User: How can a small protein grip a site where oily and aromatic side chains lie among arginines and lysines? The target is NdmA, a methylxanthine N1-demethylase from Pseudomonadota, and the binder has 72 residues.

Target: MLTNLWYVVLPSSQLTDGLMPVRLLGQPFVAFRDDAGVAHLLSDICVHRGGSLSAGSKVANSVQCPYHGWRFGGDGVCTQIPAQPDLRIPAKARVDAYPTLERYGWIWAFLGDLPESERPPLPTLDWIDDPAIRVVSGHFDWQASWDRIIENGLDFAHAPFVHGSTFGDPDHPEIESFEVDSDAWSGTAQMLMRRPARKGLLRRKSSTEFVSVVTVPGFHLSGPCTTLELELPNGWRIYIVSAHVPIDANRTRTWWMMGRTFLRSRLLDRRFIASNIRIFEQDHVVLKNVRPERVPDSFQQEVSLKSDALQIAFRKDVQALEQRGWRIDEERLARTFTGRKACAVPSPERGQIRAWAIEPIPLLDISQEEE

Starting binder: SEEEAIYEIVKKEIEDFYENKGSFGDDSKFEDDEDYSIEVDGDKVTVTFKADDVTDEDKLQVELVLSYFLNN

Here is the predicted structure of the unmutated complex.
Amino acid sequence: MLTNLWYVVLPSSQLTDGLMPVRLLGQPFVAFRDDAGVAHLLSDICVHRGGSLSAGSKVANSVQCPYHGWRFGGDGVCTQIPAQPDLRIPAKARVDAYPTLERYGWIWAFLGDLPESERPPLPTLDWIDDPAIRVVSGHFDWQASWDRIIENGLDFAHAPFVHGSTFGDPDHPEIESFEVDSDAWSGTAQMLMRRPARKGLLRRKSSTEFVSVVTVPGFHLSGPCTTLELELPNGWRIYIVSAHVPIDANRTRTWWMMGRTFLRSRLLDRRFIASNIRIFEQDHVVLKNVRPERVPDSFQQEVSLKSDALQIAFRKDVQALEQRGWRIDEERLARTFTGRKACAVPSPERGQIRAWAIEPIPLLDISQEEE
Amino acid sequence: SEEEAIYEIVKKEIEDFYENKGSFGDDSKFEDDEDYSIEVDGDKVTVTFKADDVTDEDKLQVELVLSYFLNN
Repeated sequence: MLTNLWYVVLPSSQLTDGLMPVRLLGQPFVAFRDDAGVAHLLSDICVHRGGSLSAGSKVANSVQCPYHGWRFGGDGVCTQIPAQPDLRIPAKARVDAYPTLERYGWIWAFLGDLPESERPPLPTLDWIDDPAIRVVSGHFDWQASWDRIIENGLDFAHAPFVHGSTFGDPDHPEIESFEVDSDAWSGTAQMLMRRPARKGLLRRKSSTEFVSVVTVPGFHLSGPCTTLELELPNGWRIYIVSAHVPIDANRTRTWWMMGRTFLRSRLLDRRFIASNIRIFEQDHVVLKNVRPERVPDSFQQEVSLKSDALQIAFRKDVQALEQRGWRIDEERLARTFTGRKACAVPSPERGQIRAWAIEPIPLLDISQEEE
Repeated sequence: SEEEAIYEIVKKEIEDFYENKGSFGDDSKFEDDEDYSIEVDGDKVTVTFKADDVTDEDKLQVELVLSYFLNN
């Protein structure tokens, strides 16, 4: 799991007038809107005595802790201590507050301490706002790590076996050669995929009827997400984006959107939603049992082929972020923060404010483990 | 009914696709009962092509969409 990325927190429509508890990177948060409708994300741990802010109430532009009524604004600074209303509030009376953006119908939060000029870019998903495209959305919960889920979304070699009853063809498992186009934050490939035109019964006979579909899988480290664009020969298009956000080391929430240029009536939305969820369910059966549970640190620990080139590009971009010191030390987190010590994901204000009661989450020094 | 609404949606999409493609000539219209038929029976949508100049690729694209998204 990484700090200093933009994470999808939840759909904008799901954050209303109440407090929303959120779990990301194995840490608790509270999301809420102020009176101007601006979304805020705070660490959930009250610095007084560990009360859960999300279990409290919204009071004006602040969250009131249910334990002793301490109030925290959208900037995470304590504004009121009811037991001592006339005293100067201590400088350490603050919680981490994370920058937020609302784009593509999602609330994004920057979970890290980088100044604004150094933060990663968001993906370009302009099809979501295109009025010619019908968009549906949903979620899916996995018993798998975010990085295994992303690599699965970039892989088409499993389709004949995992998706053999849907879009995969067990009789044509071969992957054509393709090129990868990648940068520090994203990667895509383009391939021509043969898809069975008929939903298969049991395969006691060869299906020879196919549609050649232009298939553009990709990833972006903000979200973090997988993308997929499909184009049929007649020009009908499908777009999918899936933000695979780690709840913790072993559990992931996917927030997804799917766009289509055909059959755009809302009466068909549930059928398109169901088709996408069915694909995730097929992947989940396999992914929950993958070992090791997380993408290995070394390319030598797995045998990779040319057909894995897009997943390799993803691993290289993640390794570059780990080399910056952005990887959470999950072993130290599990050993040190076991009921007697709290931590939080550091926020940008930690670069300027030194008065913090809650310790930042431990980060792994990759330079010590290179050997 | 919901079935009648689905029938009209699928009809419109098929007609718009083939008319814009020009598969039946420059001024040809692709029309129900002459070139195709559509049946909606509960959760299942079936399209039957009657026109001789509908390509196998065009038929397969419709079958892919019906199979994958509508007839789960």

Model: It has to cover the nonpolar surface while leaving charged groups with partners or water. The starting design does this mainly with two helices. Every structure and binding outcome here is computed, not measured.

User: With that design as the baseline, what does F69L+N71E do? The binder's Phe69 rests against the target's Ile238 and Phe272, while Asn71 only grazes its Lys199.

Model: The variant falls far behind in the prediction, with no reliable placement on the target. Leucine may underfill the ring's space, though the added charge could also matter.

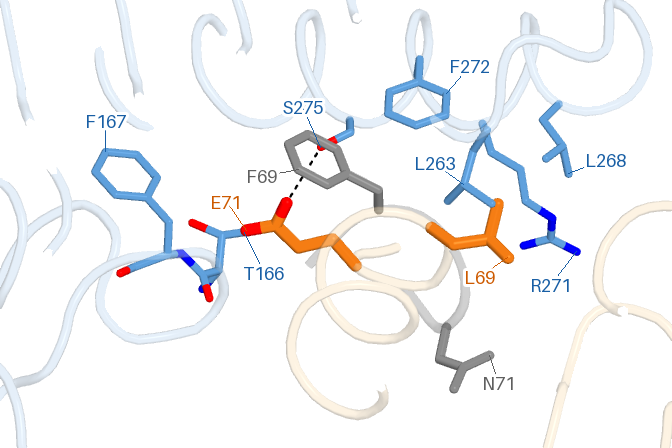
F69L+N71E near the target's Phe167, Arg271 and Phe272, with old side chains gray, new ones orange and target residues blue. These views use one predicted model apiece and draw its polar contacts as dashes; the discussion ignores those that don't recur across predictions.

User: And L64Y+V65K? Leu64 touches the target's Ala197 and Val211, sharing a backbone hydrogen bond with Ala197, and Val65 meets its Trp236 and Phe262.

Model: Binding becomes much less likely, by the model, and no convincing complex forms. Burying lysine against aromatic rings is probably costly, and tyrosine may be too bulky.

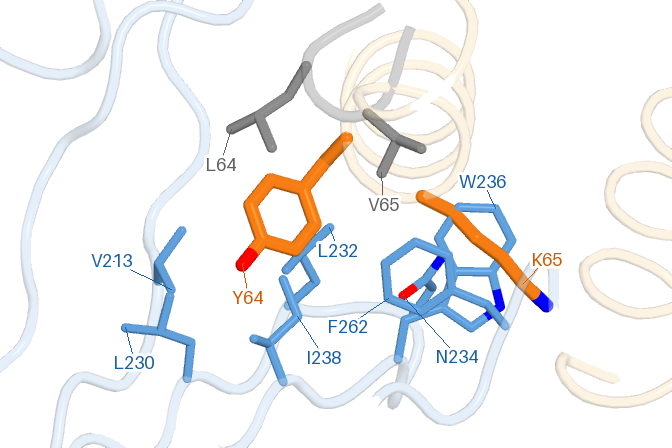
L64Y+V65K beside the target's Leu232, Trp236 and Phe262.

User: What about I9V+F69W? Ile9 lies against the target's Ser265 and Leu267, and Phe69 against Ile238 and Phe272.

Model: This comes out ahead in the prediction and becomes the baseline. Val9 keeps only Ser265, while Trp69 retains both partners and adds the target's Phe262. The larger ring plausibly fills this hydrophobic pocket better, although the two mutations are not separated.

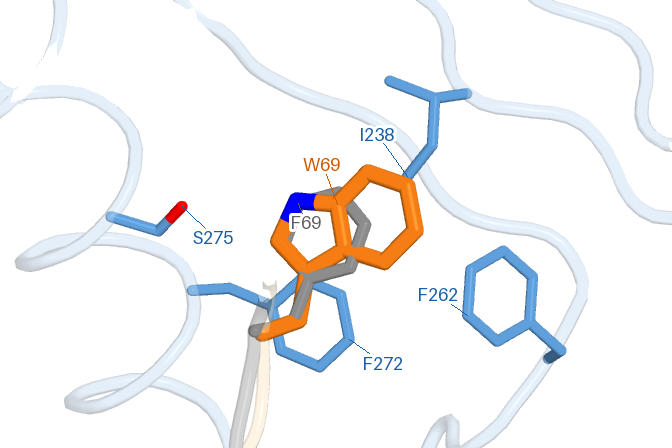
F69W among the target's Ile238, Phe262 and Phe272.

User: How does D27E+W69E fare? Asp27 has no lasting target contact, and Trp69 occupies that pocket.

Model: It is expected to hurt badly, leaving the binder's position uncertain. The likelier cause is trading a large ring for a carboxylate in oily surroundings.

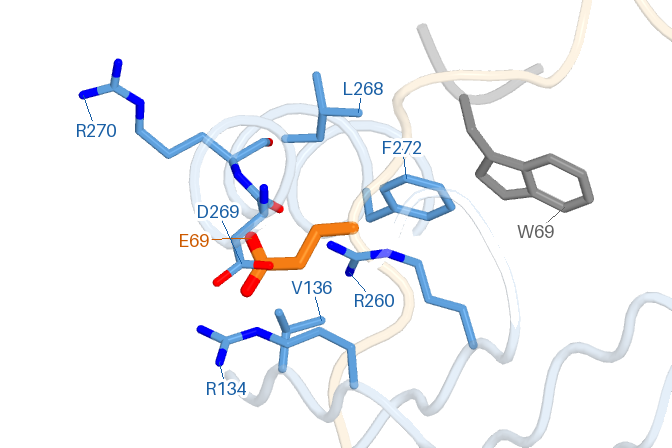
W69E with the target's Arg260, Leu268 and Phe272.

User: What about L64M+L70V? Leu64 sits on the target's Ala197 and Val211. Leu70 touches its Leu263 and Leu268, with a backbone hydrogen bond to Arg271.

Model: The model makes this variant more likely to bind, so both mutations join the baseline. Met64 keeps the old contacts and also reaches the target's Val213 and Leu232, while Trp69 gains Leu230. Val70 loses both leucines but keeps the hydrogen bond. Methionine's long, flexible chain may account for the gain by following the nonpolar surface more closely.

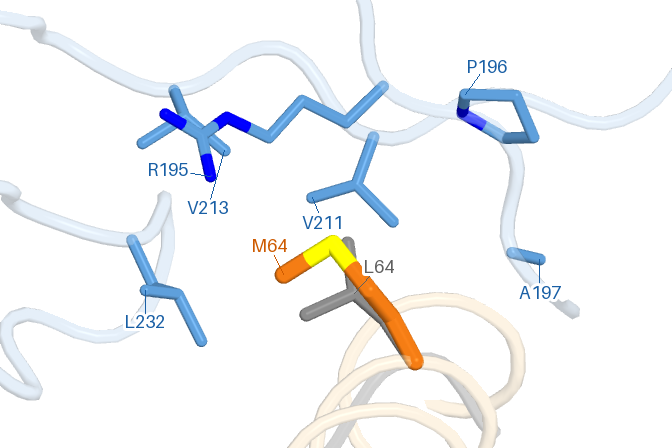
L64M against the target's Ala197, Val211, Val213 and Leu232.

User: And E13D+E63D? Glu13 lies along the target's Trp236, Phe262 and Leu263, hydrogen bonding to the Leu263 backbone. Glu63 forms a salt bridge with its Arg198, close to the like-charged Glu209.

Model: The pair comes out behind in the prediction. The hydrogen bond and salt bridge survive, but Asp13 no longer touches either aromatic ring. That suggests glutamate's extra carbon supplies useful packing that the same charge alone cannot.

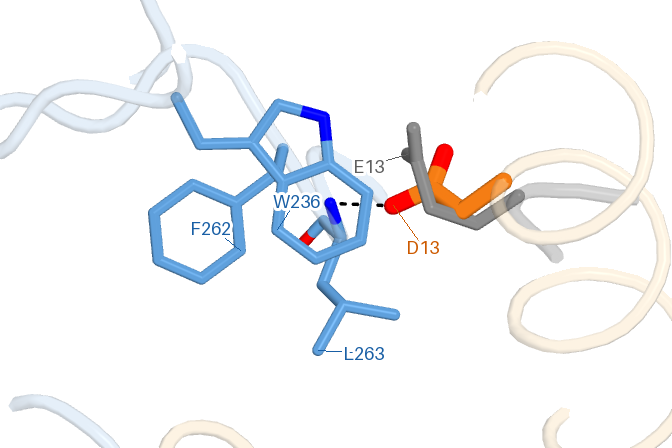
E13D near the target's Trp236, Phe262 and Leu263.

User: What happens with D43Y+E63D? Asp43's backbone hydrogen bonds to the target's Arg271, and Glu63 pairs with Arg198.

Model: Predicted binding drops sharply, and no pose is trustworthy. Since the previous variant stays docked with Asp63, suspicion falls on Tyr43, which removes a negative charge beside an arginine.

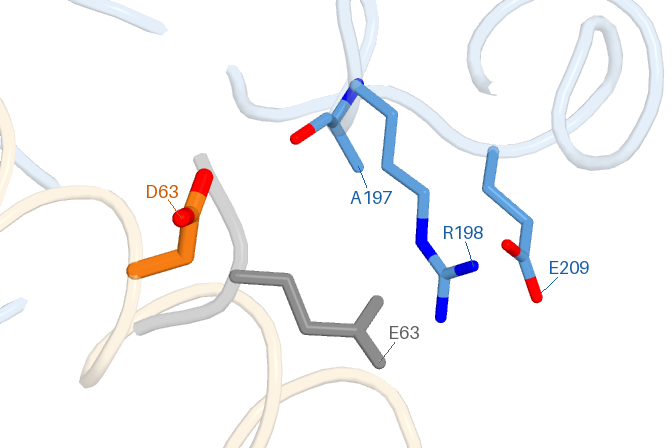
E63D beside the target's Ala197, Arg198 and Glu209.

User: And F17M+V70T? Phe17 leans on the target's Asn234 and Trp236, and Val70 bonds to Arg271 through its backbone.

Model: By the model, this is far less likely to bind, and it finds no settled position. Losing ring-to-ring packing could explain that, as could placing a hydroxyl near the target's leucines.

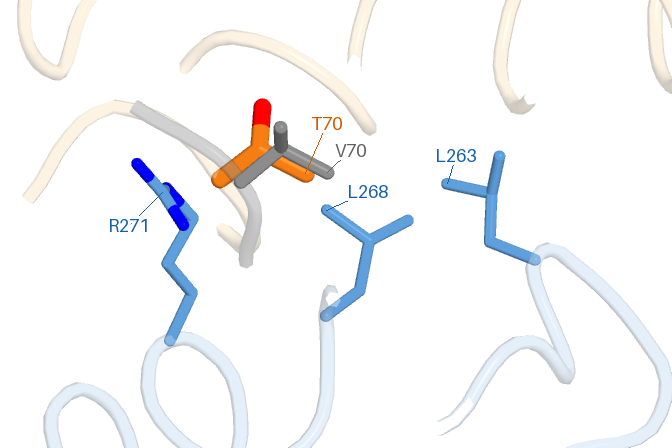
V70T near the target's Leu263, Leu268 and Arg271.

User: What of A5P+E57Y? Ala5 just brushes the target's Leu267, and Glu57 touches its Pro233.

Model: These are expected to hurt greatly, with no dependable docking. Proline may distort the first helix, or tyrosine may crowd the interface's edge.

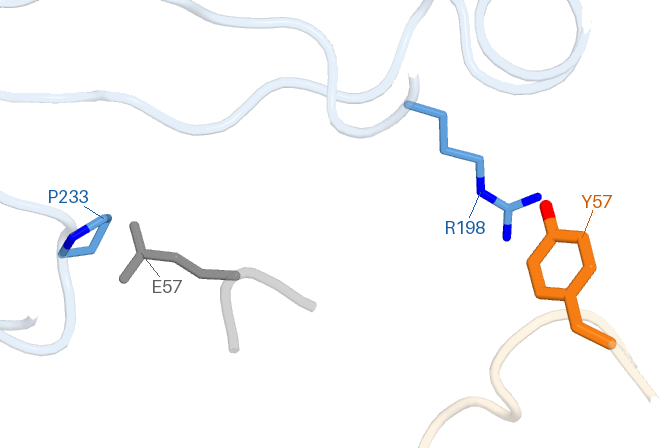
E57Y with the target's Arg198 and Pro233.

User: How about V9I+V70P? Val9 contacts the target's Ser265, and Val70 has its backbone bond to Arg271.

Model: The prediction puts it well behind, without a credible complex. Ile9 is accommodated in the starting design, so proline is the stronger suspect: lacking an amide hydrogen, it may disrupt the end of the second helix.

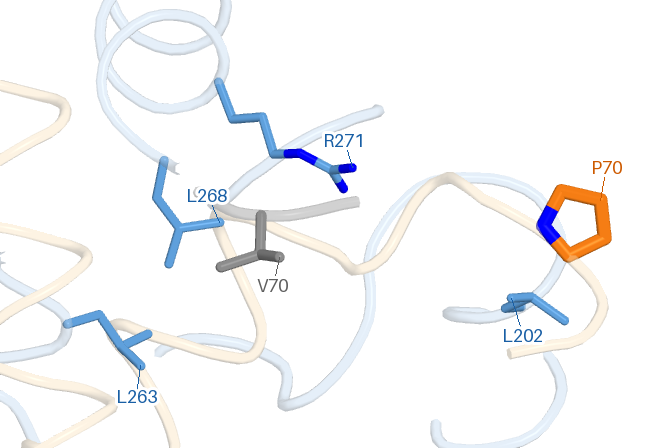
V70P near the target's Leu263, Leu268 and Arg271.

User: And E13K+M64F? Glu13 packs by the target's Trp236 and Phe262 and bonds to Leu263. Met64 spans its Ala197, Val211, Val213 and Leu232.

Model: The variant is much less likely to bind, by the model, which cannot place it with confidence. Lysine cannot accept a hydrogen bond as glutamate can, and a rigid ring may fit poorly where methionine bends. Both aromatic substitutions at 64 come with a new lysine elsewhere, so their own cost is uncertain.

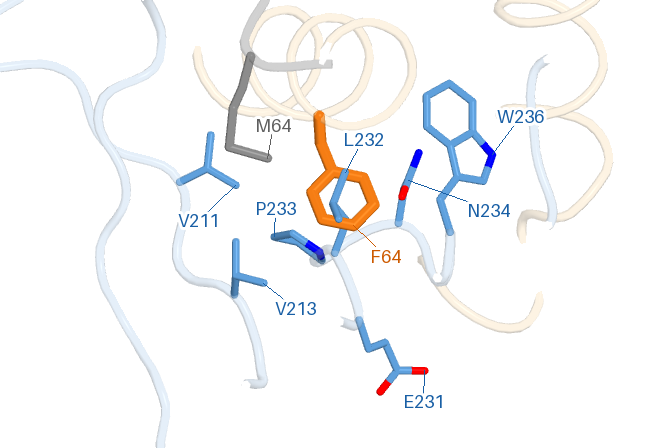
M64F among the target's Val211, Val213, Leu232 and Trp236.

User: What does Y18M+D32A do? Neither Tyr18 nor Asp32 touches the target consistently.

Model: It is expected to help, and the baseline takes both mutations. Neither new residue makes steady contact, while Met64 loses the target's Leu232 and Tyr68 loses a backbone hydrogen bond to its Ser275. The contacts do not explain the gain.

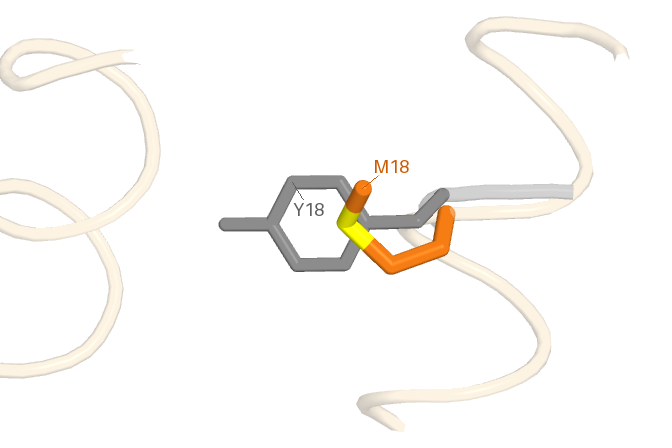
Y18M, with no target residue close enough to be drawn.

User: What about E57S+S67L? Glu57 touches the target's Pro233, and Ser67 hydrogen bonds to its Lys199 through both backbone and side chain.

Model: This lands far behind in the prediction, with no clear binding arrangement. Leucine lacks the hydroxyl that engages the Lys199 backbone, and Ser57 may be too short to reach Pro233.

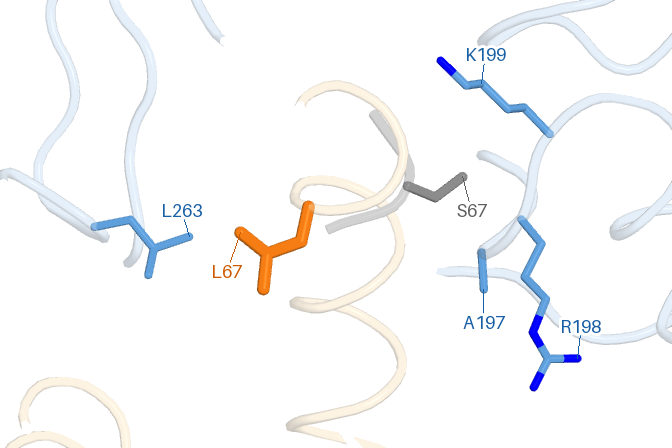
S67L beside the target's Ala197, Arg198 and Lys199.

User: And V9F+S67Y? Val9 rests on the target's Ser265, and Ser67 holds Lys199.

Model: A large loss is predicted, and the pose is unresolved. Either ring could cause crowding. Both bulky replacements for Ser67 fare poorly, hinting that space there is tight, though neither is tested alone.

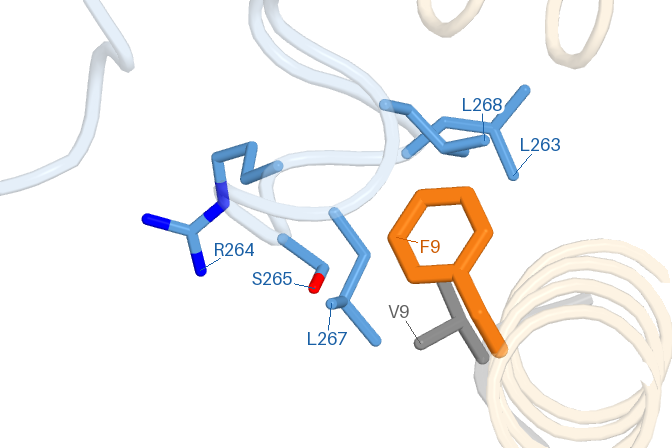
V9F near the target's Ser265, Leu267 and Leu268.

User: Which design is best overall, and what does this target want?

Model: The best carries I9V+Y18M+D32A+L64M+F69W+L70V and comes out far ahead of the start, with a confidently predicted interface.

Its sequence: SEEEAIYEVVKKEIEDFMENKGSFGDDSKFEADEDYSIEVDGDKVTVTFKADDVTDEDKLQVEMVLSYWVNN

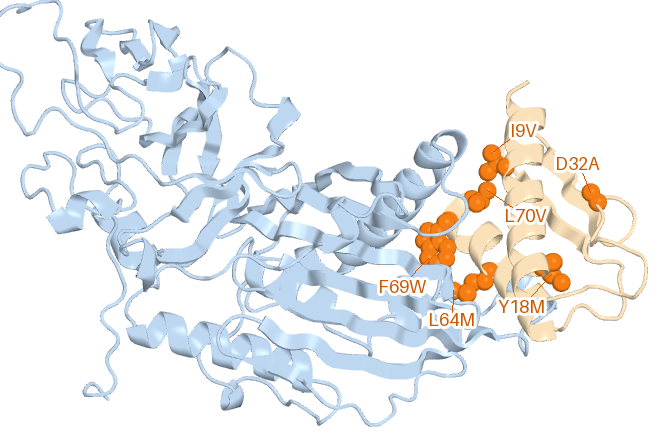
The final complex, with the target pale blue, the binder pale orange and side chains that differ from the start as orange spheres.

The predictions favor a hydrophobic center on the binder's second helix: a large aromatic at 69 for the target's Leu230, Ile238, Phe262 and Phe272, a flexible nonpolar chain at 64 over Val211 and Val213, and valine at 65 against Trp236. From the first helix, Phe17 and a full-length Glu13 also cover Trp236, while valine suffices at 9.

Around that center, the favored designs keep polar partners for the target's basic residues: Asp43 and the Val70 backbone for Arg271, Glu63 for Arg198, and a small Ser67 for the Lys199 backbone. Because the mutations come in pairs, individual roles remain inferences, but the predictions argue against charges at 65 or 69, a shorter or positive side chain at 13, bulky groups at 67, rings at 64 and prolines in the helices.